# A nanobody against a DUF2835 family protein

An arginine reaches out from a helix on our target, a DUF2835 family protein from Gammaproteobacteria, and forms a salt bridge with the starting nanobody. Nearby, the nanobody's CDR3 pairs with a target strand, backbone to backbone. Every structure and binding change here is computed by a model, and none is measured.

Target: MSNPGPAVSSIDVRLSIPAQEYLRLYQSGVANVSAVAVDGRRVQFPSRALRPFVTHQGVVGMFRLYLDEDNRLVNLVRV

Starting nanobody: QVQLQESGGGLVQPGGSLTLSCAASGYTSSIVAMGWFRQAPGKENEGVAAILSENGFTTYADSVKGRFTISRDNAKDTVYLRMNSLKPEDTAIYYCASASLDRSTRTLTLYWGQGTQVTVSS

Structure prediction before any mutation:
């Protein structure tokens, strides 16, 4: 069982990715998503982290990213 | 970098109509999709409509199908949301959103505007 490092910060981002666009981009090898957080900071994270939240409408909503000391994604949840 | 500016919000009676617009500026040639989402008090953010730049494919939330139409201008820098048969439950802040693709970094960059208020009440 792996034990990733603890989260030391969190950032909230709004996402709006239509379903067909997400699937096409994911299959074509898009590696990262970059978004401006509610607090104005730009954050970049792995696109595959969004897979559990894909619906028939795509990925839309407010999400909270938990980051470790190296700004690596520890967890991502819908809020 | 892309900037988005919404307009067209306001107060309307139930059953009425309203058209929102969103103008994109900056590096708009990178935009691969544009759309709208909304936030009502006490509710989660909800996707409303989106349009893909390449082929014009549109998607809609089930709650707005048949009432709302997303469209774009010929330059694909401006999208519109025509809202008909408005209901009190459509009351929300409506946000324009866009996605830009940078193929060299394999990164999808998301932008959103400041929002425009739509209020449906008698």
């Amino acid at each position: 069982m792996s034990n990733p490092g603890p989260a030391v910060s969190s950032i909230d981002v709004r996402l709006s990715i239509p379903a067909q666009e997400y699937l096409r981009l994911y299959q074509s090898g898009v590696a990262n998503v970059s978004a401006v957080a509610v607090d104005g900071r730009r954050v970049q994270f792995p696109s595959r982290a969004l897979r559990p939240f894909v619906t028939h409408q795509g990925v839309v909503g407010m999400f909270r990213l938990y980051l470790d000391e190296d700004n690596r994604l520890v967890n991502l949840v819908r809020v | 970098q892309v900037q988005l500016q919404e307009s067209g919000g306001g107060l309307v009676q139930p059953g009425g109509s309203l058209t929102l617009s969103c103008a994109a500026s900056g590096y708009t040639s990178s935009i691969v999709a544009m759309g709208w989402f909304r936030q009502a008090p006490g509710k989660e953010n909800e996707g409303v409509a989106a349009i893909l730049s390449e082929n014009g494919f549109t998607t809609y939330a089930d709650s707005v199908k048949g009432r709302f139409t997303i469209s774009r201008d010929n330059a694909k820098d401006t999208v519109y949301l025509r809202m008909n048969s408005l209901k009190p439950e459509d009351t929300a802040i409506y946000y324009c959103a866009s996605a830009s693709l940078d193929r060299s970094t394999r990164t999808l960059t998301l932008y959103w505007g400041q929002g425009t208020q739509v209020t449906v009440s008698s």

Numbering is sequential along each chain, with no antibody scheme applied. Each trial edits the nanobody and is compared with the reference, the best design so far.

## The strand edge and the helix

We begin with L108I in CDR3. The leucine rests on target L25, and its backbone hydrogen-bonds with target N32 and S34. Predicted affinity is essentially unchanged, so the reference stays. Isoleucine keeps these contacts and adds target V30 and V33, with no evident benefit.

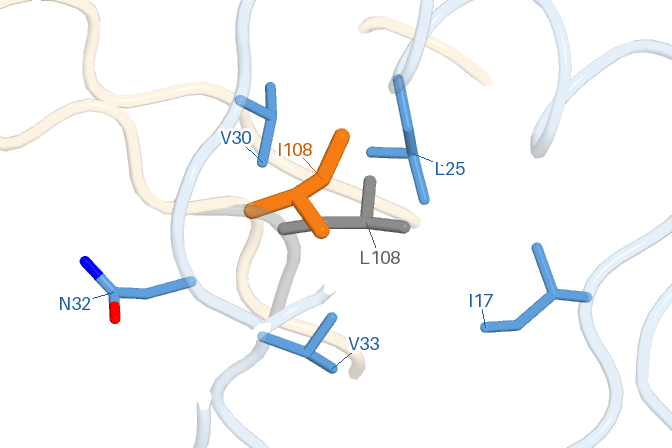
L108I near target L25, V30 and V33, with the old side chain gray, the new one orange and target residues blue. Only one of the repeated predictions is pictured each time, with dashes for its possible hydrogen bonds; the text counts only contacts that most of the models share.

Next comes L52R in CDR2, where leucine lies against target Q20. The edit is predicted to improve binding and joins the reference. Arginine lies along target E21 and R24 and forms a salt bridge with E21, which probably outweighs the nearby positive charge of R24.

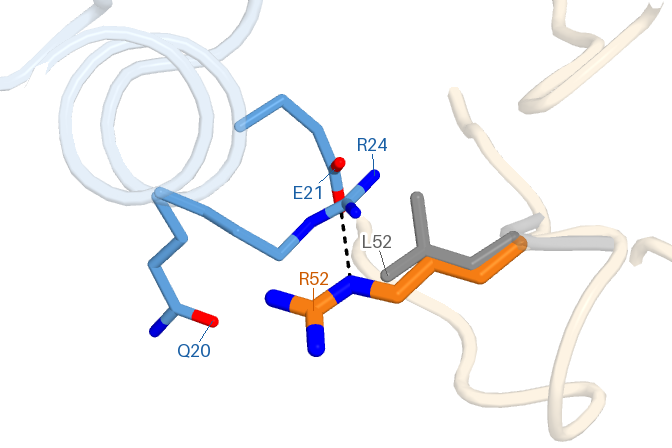
L52R with target Q20, E21 and R24, the old binder laid onto the new pose.

R106N edits a CDR3 arginine that touches target A31, hydrogen-bonds to the backbone of G29 and pairs its own backbone with A31 and N32. Predicted affinity falls. Asparagine keeps the hydrogen bonds but packs against V30 instead, so the longer side chain may fit this loop better.

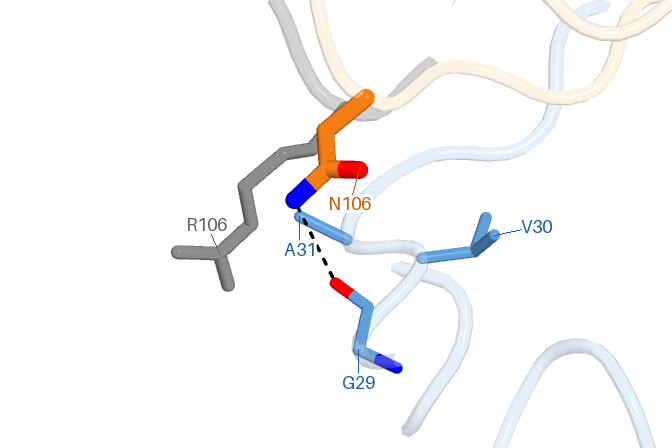
R106N beside target G29, V30 and A31.

With L110Q we replace a leucine that sits against target I17, V33 and A35, its backbone bonded to S34 and R42. This is expected to hurt. Glutamine hydrogen-bonds to the target's S16 backbone but leaves the nonpolar patch, apparently a poor exchange.

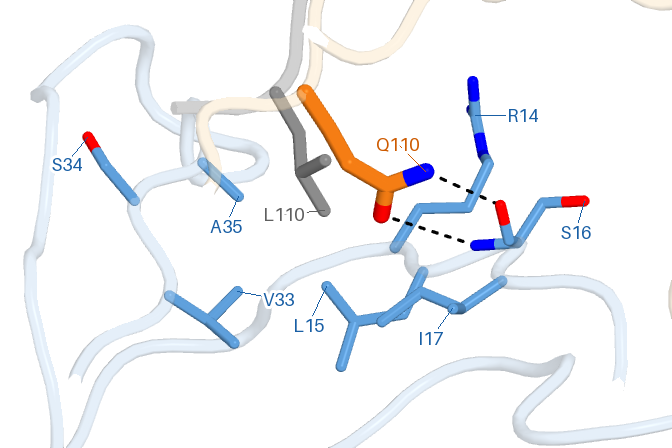
L110Q among target S16, I17, V33 and A35.

L108N returns to the leucine on target L25. It is predicted to impair binding severely. The model cannot place this variant reliably, so we have no contacts to read, but a polar amide plausibly suits these oily surroundings poorly.

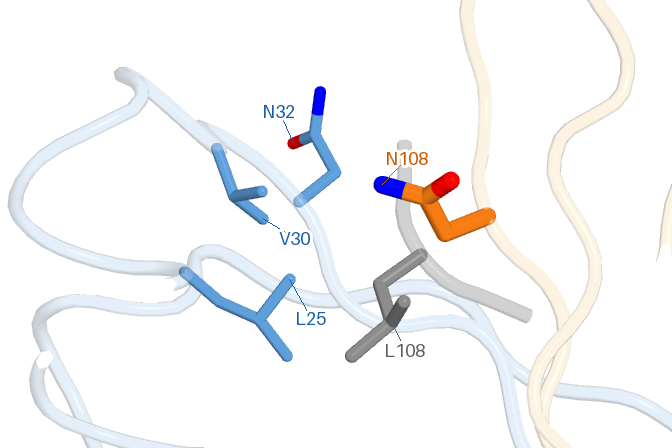
L108N near target L25, V30 and N32, the variant laid onto the earlier pose.

## CDR1 and CDR2 at the helix

A33V enlarges a CDR1 alanine that has no consistent contact with the target. Predicted affinity rises, and we carry the edit forward. Valine reaches target E21, perhaps filling a gap beside the salt bridge, while binder L108 gains contact with target V30.

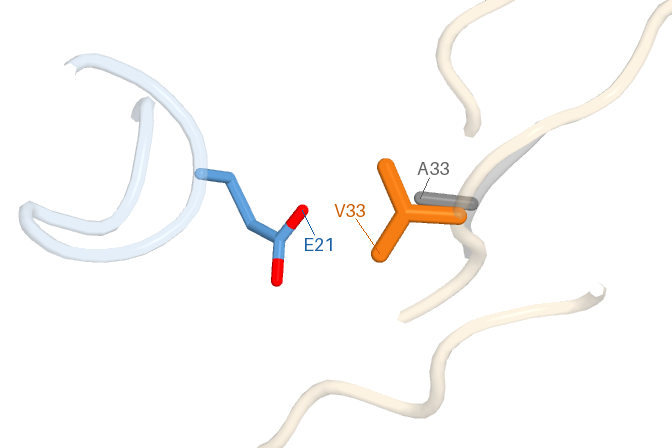
A33V next to target E21.

Now consider R52K, at the arginine that lies along target E21 and R24 and bridges to E21. The swap is predicted to impair binding. Lysine preserves the salt bridge, and the like charge near R24, but loses the packing, and binder L108 loses target V30. Arginine's broad, flat end probably offers something that charge alone does not.

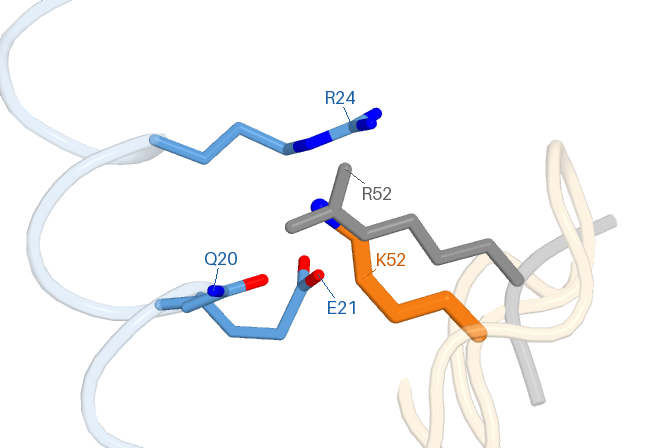
R52K with target Q20, E21 and R24.

## CDR3 and the nonpolar patches

L110F puts an aromatic ring in place of the leucine on target I17, V33 and A35. It is expected to help, and this design becomes the reference. Phenylalanine contacts target L15, I17 and V33 and keeps the backbone pairing with S34, suggesting that the patch has room for a larger hydrophobe. Other contacts shift too: binder Q1, A50 and F57 engage target R42, P18 and Q20, respectively, while a few, including binder L108 on target V30, disappear.

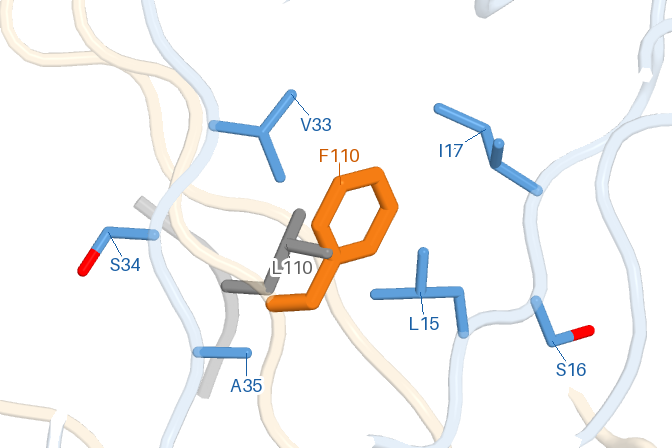
L110F among target L15, I17, V33 and A35.

A97D changes an alanine that only grazes target S16. Predicted affinity drops sharply. Aspartate grazes the same residue, so its direct contacts explain little, though a charge may be costly in a sheltered spot. Binder E54 gains a salt bridge with target R24, while binder L108 loses a contact with target Y22.

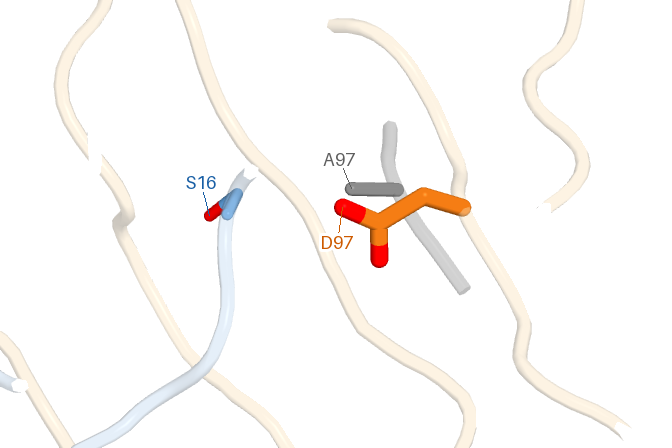
A97D near target S16.

We try L108I again, in a reference whose leucine touches target Y22 as well as L25. This time it is predicted to impair binding greatly. Isoleucine again contacts L25, V30 and V33, but misses Y22, and binder Q1, A50 and F57 lose their partners. Branching near the backbone may fit this arrangement less well, so an edit's effect can depend on the rest of the design.

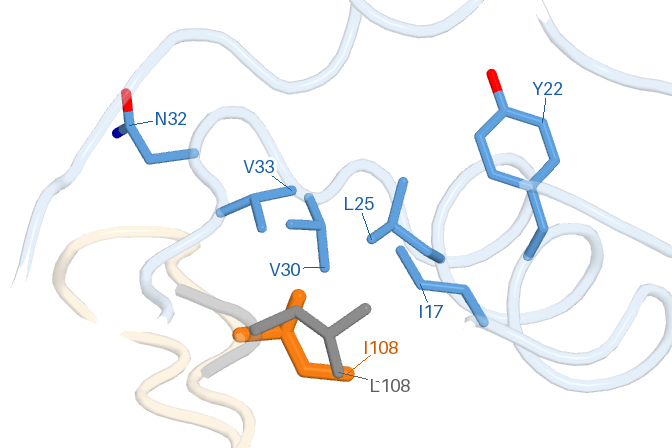
L108I among target Y22, L25, V30 and V33.

## Around the rim of the site

V33P alters the CDR1 valine resting on target E21. It is expected to hurt badly. No trustworthy complex emerges; proline, which restricts the backbone and lacks an amide hydrogen, may distort this part of the nanobody.

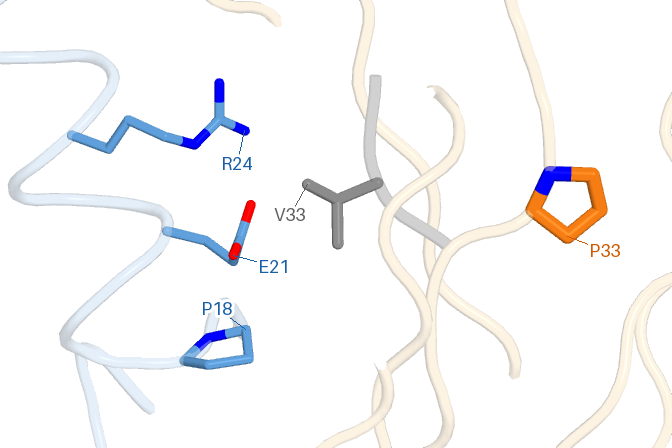
V33P near target P18, E21 and R24, the variant laid onto the earlier pose.

T109N concerns a CDR3 threonine lying against target S34. Predicted affinity holds about level, and threonine stays. Asparagine keeps the contact and adds a hydrogen bond to S34, while contacts elsewhere come and go. The new bond may merely replace one with water.

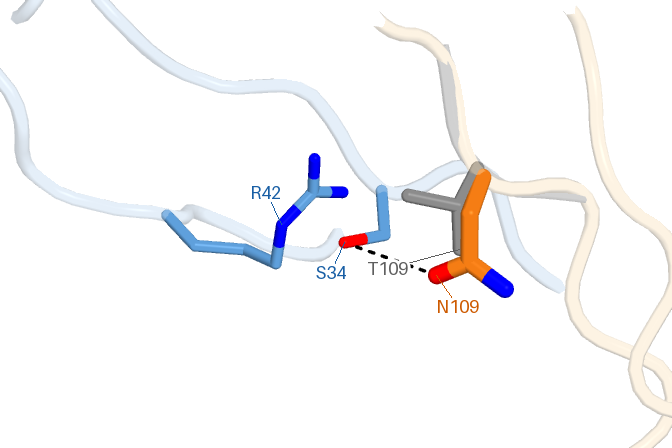
T109N with target S34 and R42.

A99G removes a methyl group that brushes target I17. Predicted affinity falls steeply. Glycine has no lasting target contact, and binder L108 and F110 lose target Y22 and L15, respectively. The alanine may support those neighbours or restrain CDR3.

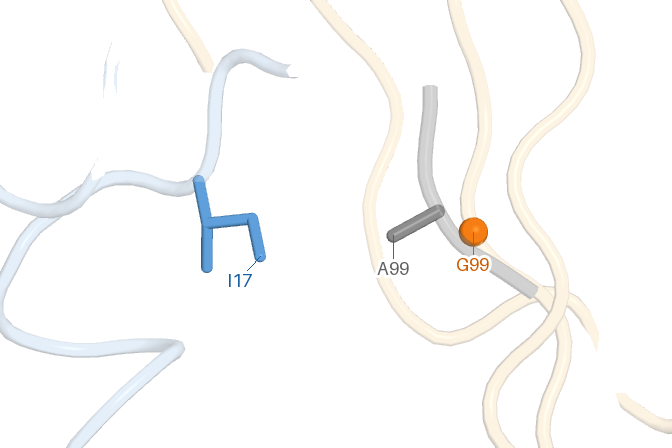
A99G near target I17.

In L101R, the outgoing leucine lightly touches target L25 and V30. The edit is expected to hurt considerably. Arginine hydrogen-bonds to target S28 and packs against V30, but binder Q1, A50 and F57 lose their contacts. A long, charged side chain here may unsettle the wider fit.

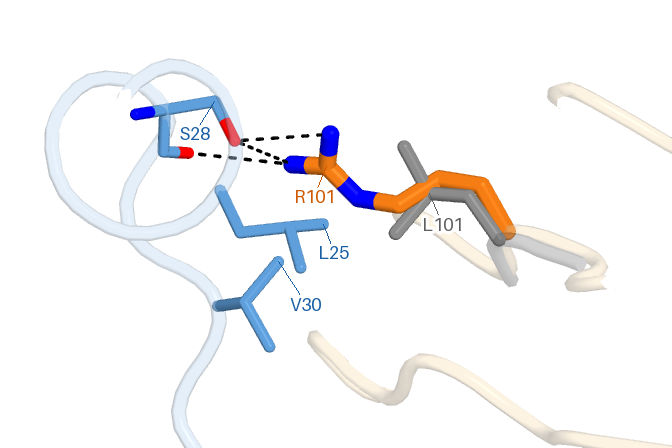
L101R with target L25, S28 and V30.

R106L revisits the arginine that covers target G29 and A31 and hydrogen-bonds to the G29 backbone. It is predicted to impair binding markedly. Leucine retains just the backbone pairing with A31 and N32. Together with the asparagine result, this suggests that the position benefits from both reach and a hydrogen-bond donor.

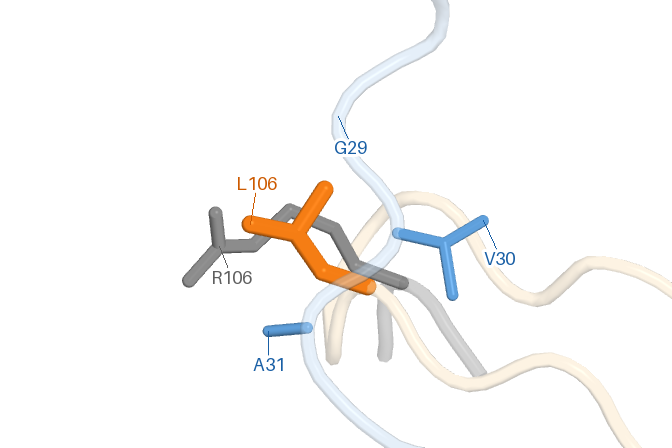
R106L beside target G29, V30 and A31.

V32I lengthens a CDR1 valine in faint contact with target L25. Predicted affinity falls a long way. Isoleucine only skims target R24 and L25, which hardly explains the drop, although binder Q1, A50 and R106 lose contacts elsewhere.

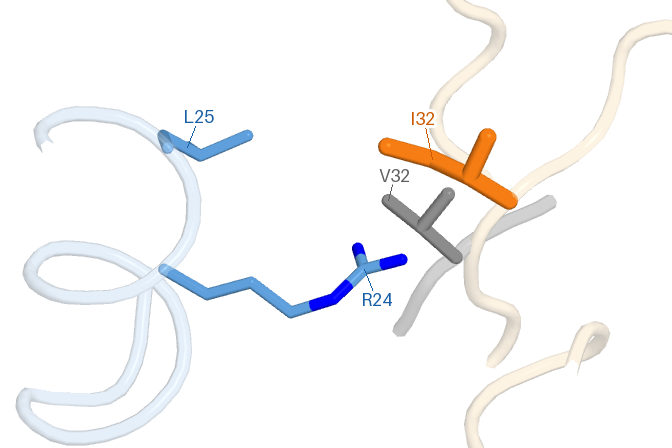
V32I near target R24 and L25.

## What the target asks of a binder

The best design carries A33V, L52R and L110F. It has a confidently modelled interface and is predicted to bind far better than the start.

Final nanobody: QVQLQESGGGLVQPGGSLTLSCAASGYTSSIVVMGWFRQAPGKENEGVAAIRSENGFTTYADSVKGRFTISRDNAKDTVYLRMNSLKPEDTAIYYCASASLDRSTRTLTFYWGQGTQVTVSS

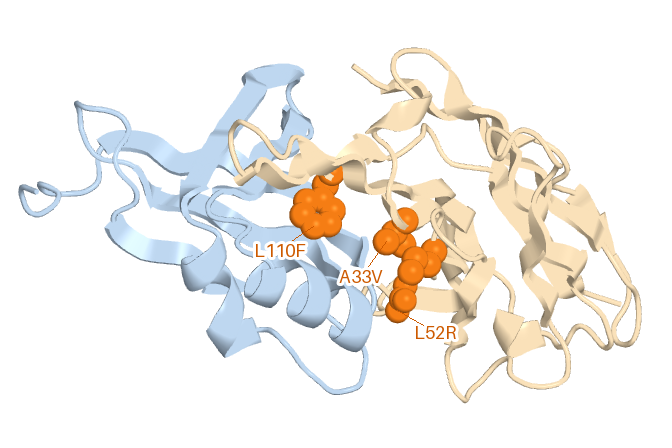
The final complex, with the target pale blue, the binder pale orange and the changed side chains as orange spheres.

The predictions favor a CDR3 whose backbone, at binder positions 106, 108 and 110, pairs with target A31, N32 and S34. Along that stretch they favor arginine at 106 against the G29 loop, leucine at 108 on Y22 and L25, and a large hydrophobe, phenylalanine, at 110 on L15, I17 and V33. Position 109 accepts threonine or asparagine.

At the target's helix, they favor arginine at binder 52, for both charge pairing and packing with E21, and valine at binder 33 against the same glutamate.

They disfavor polar amides at binder 108 and 110, shorter side chains at 106, lysine at 52 and proline at 33. Isoleucine at 108 is neutral at best. Even lightly touching positions are sensitive: the predictions favor leaving binder V32, A97, A99 and L101 alone over the added bulk, charge or flexibility tried there.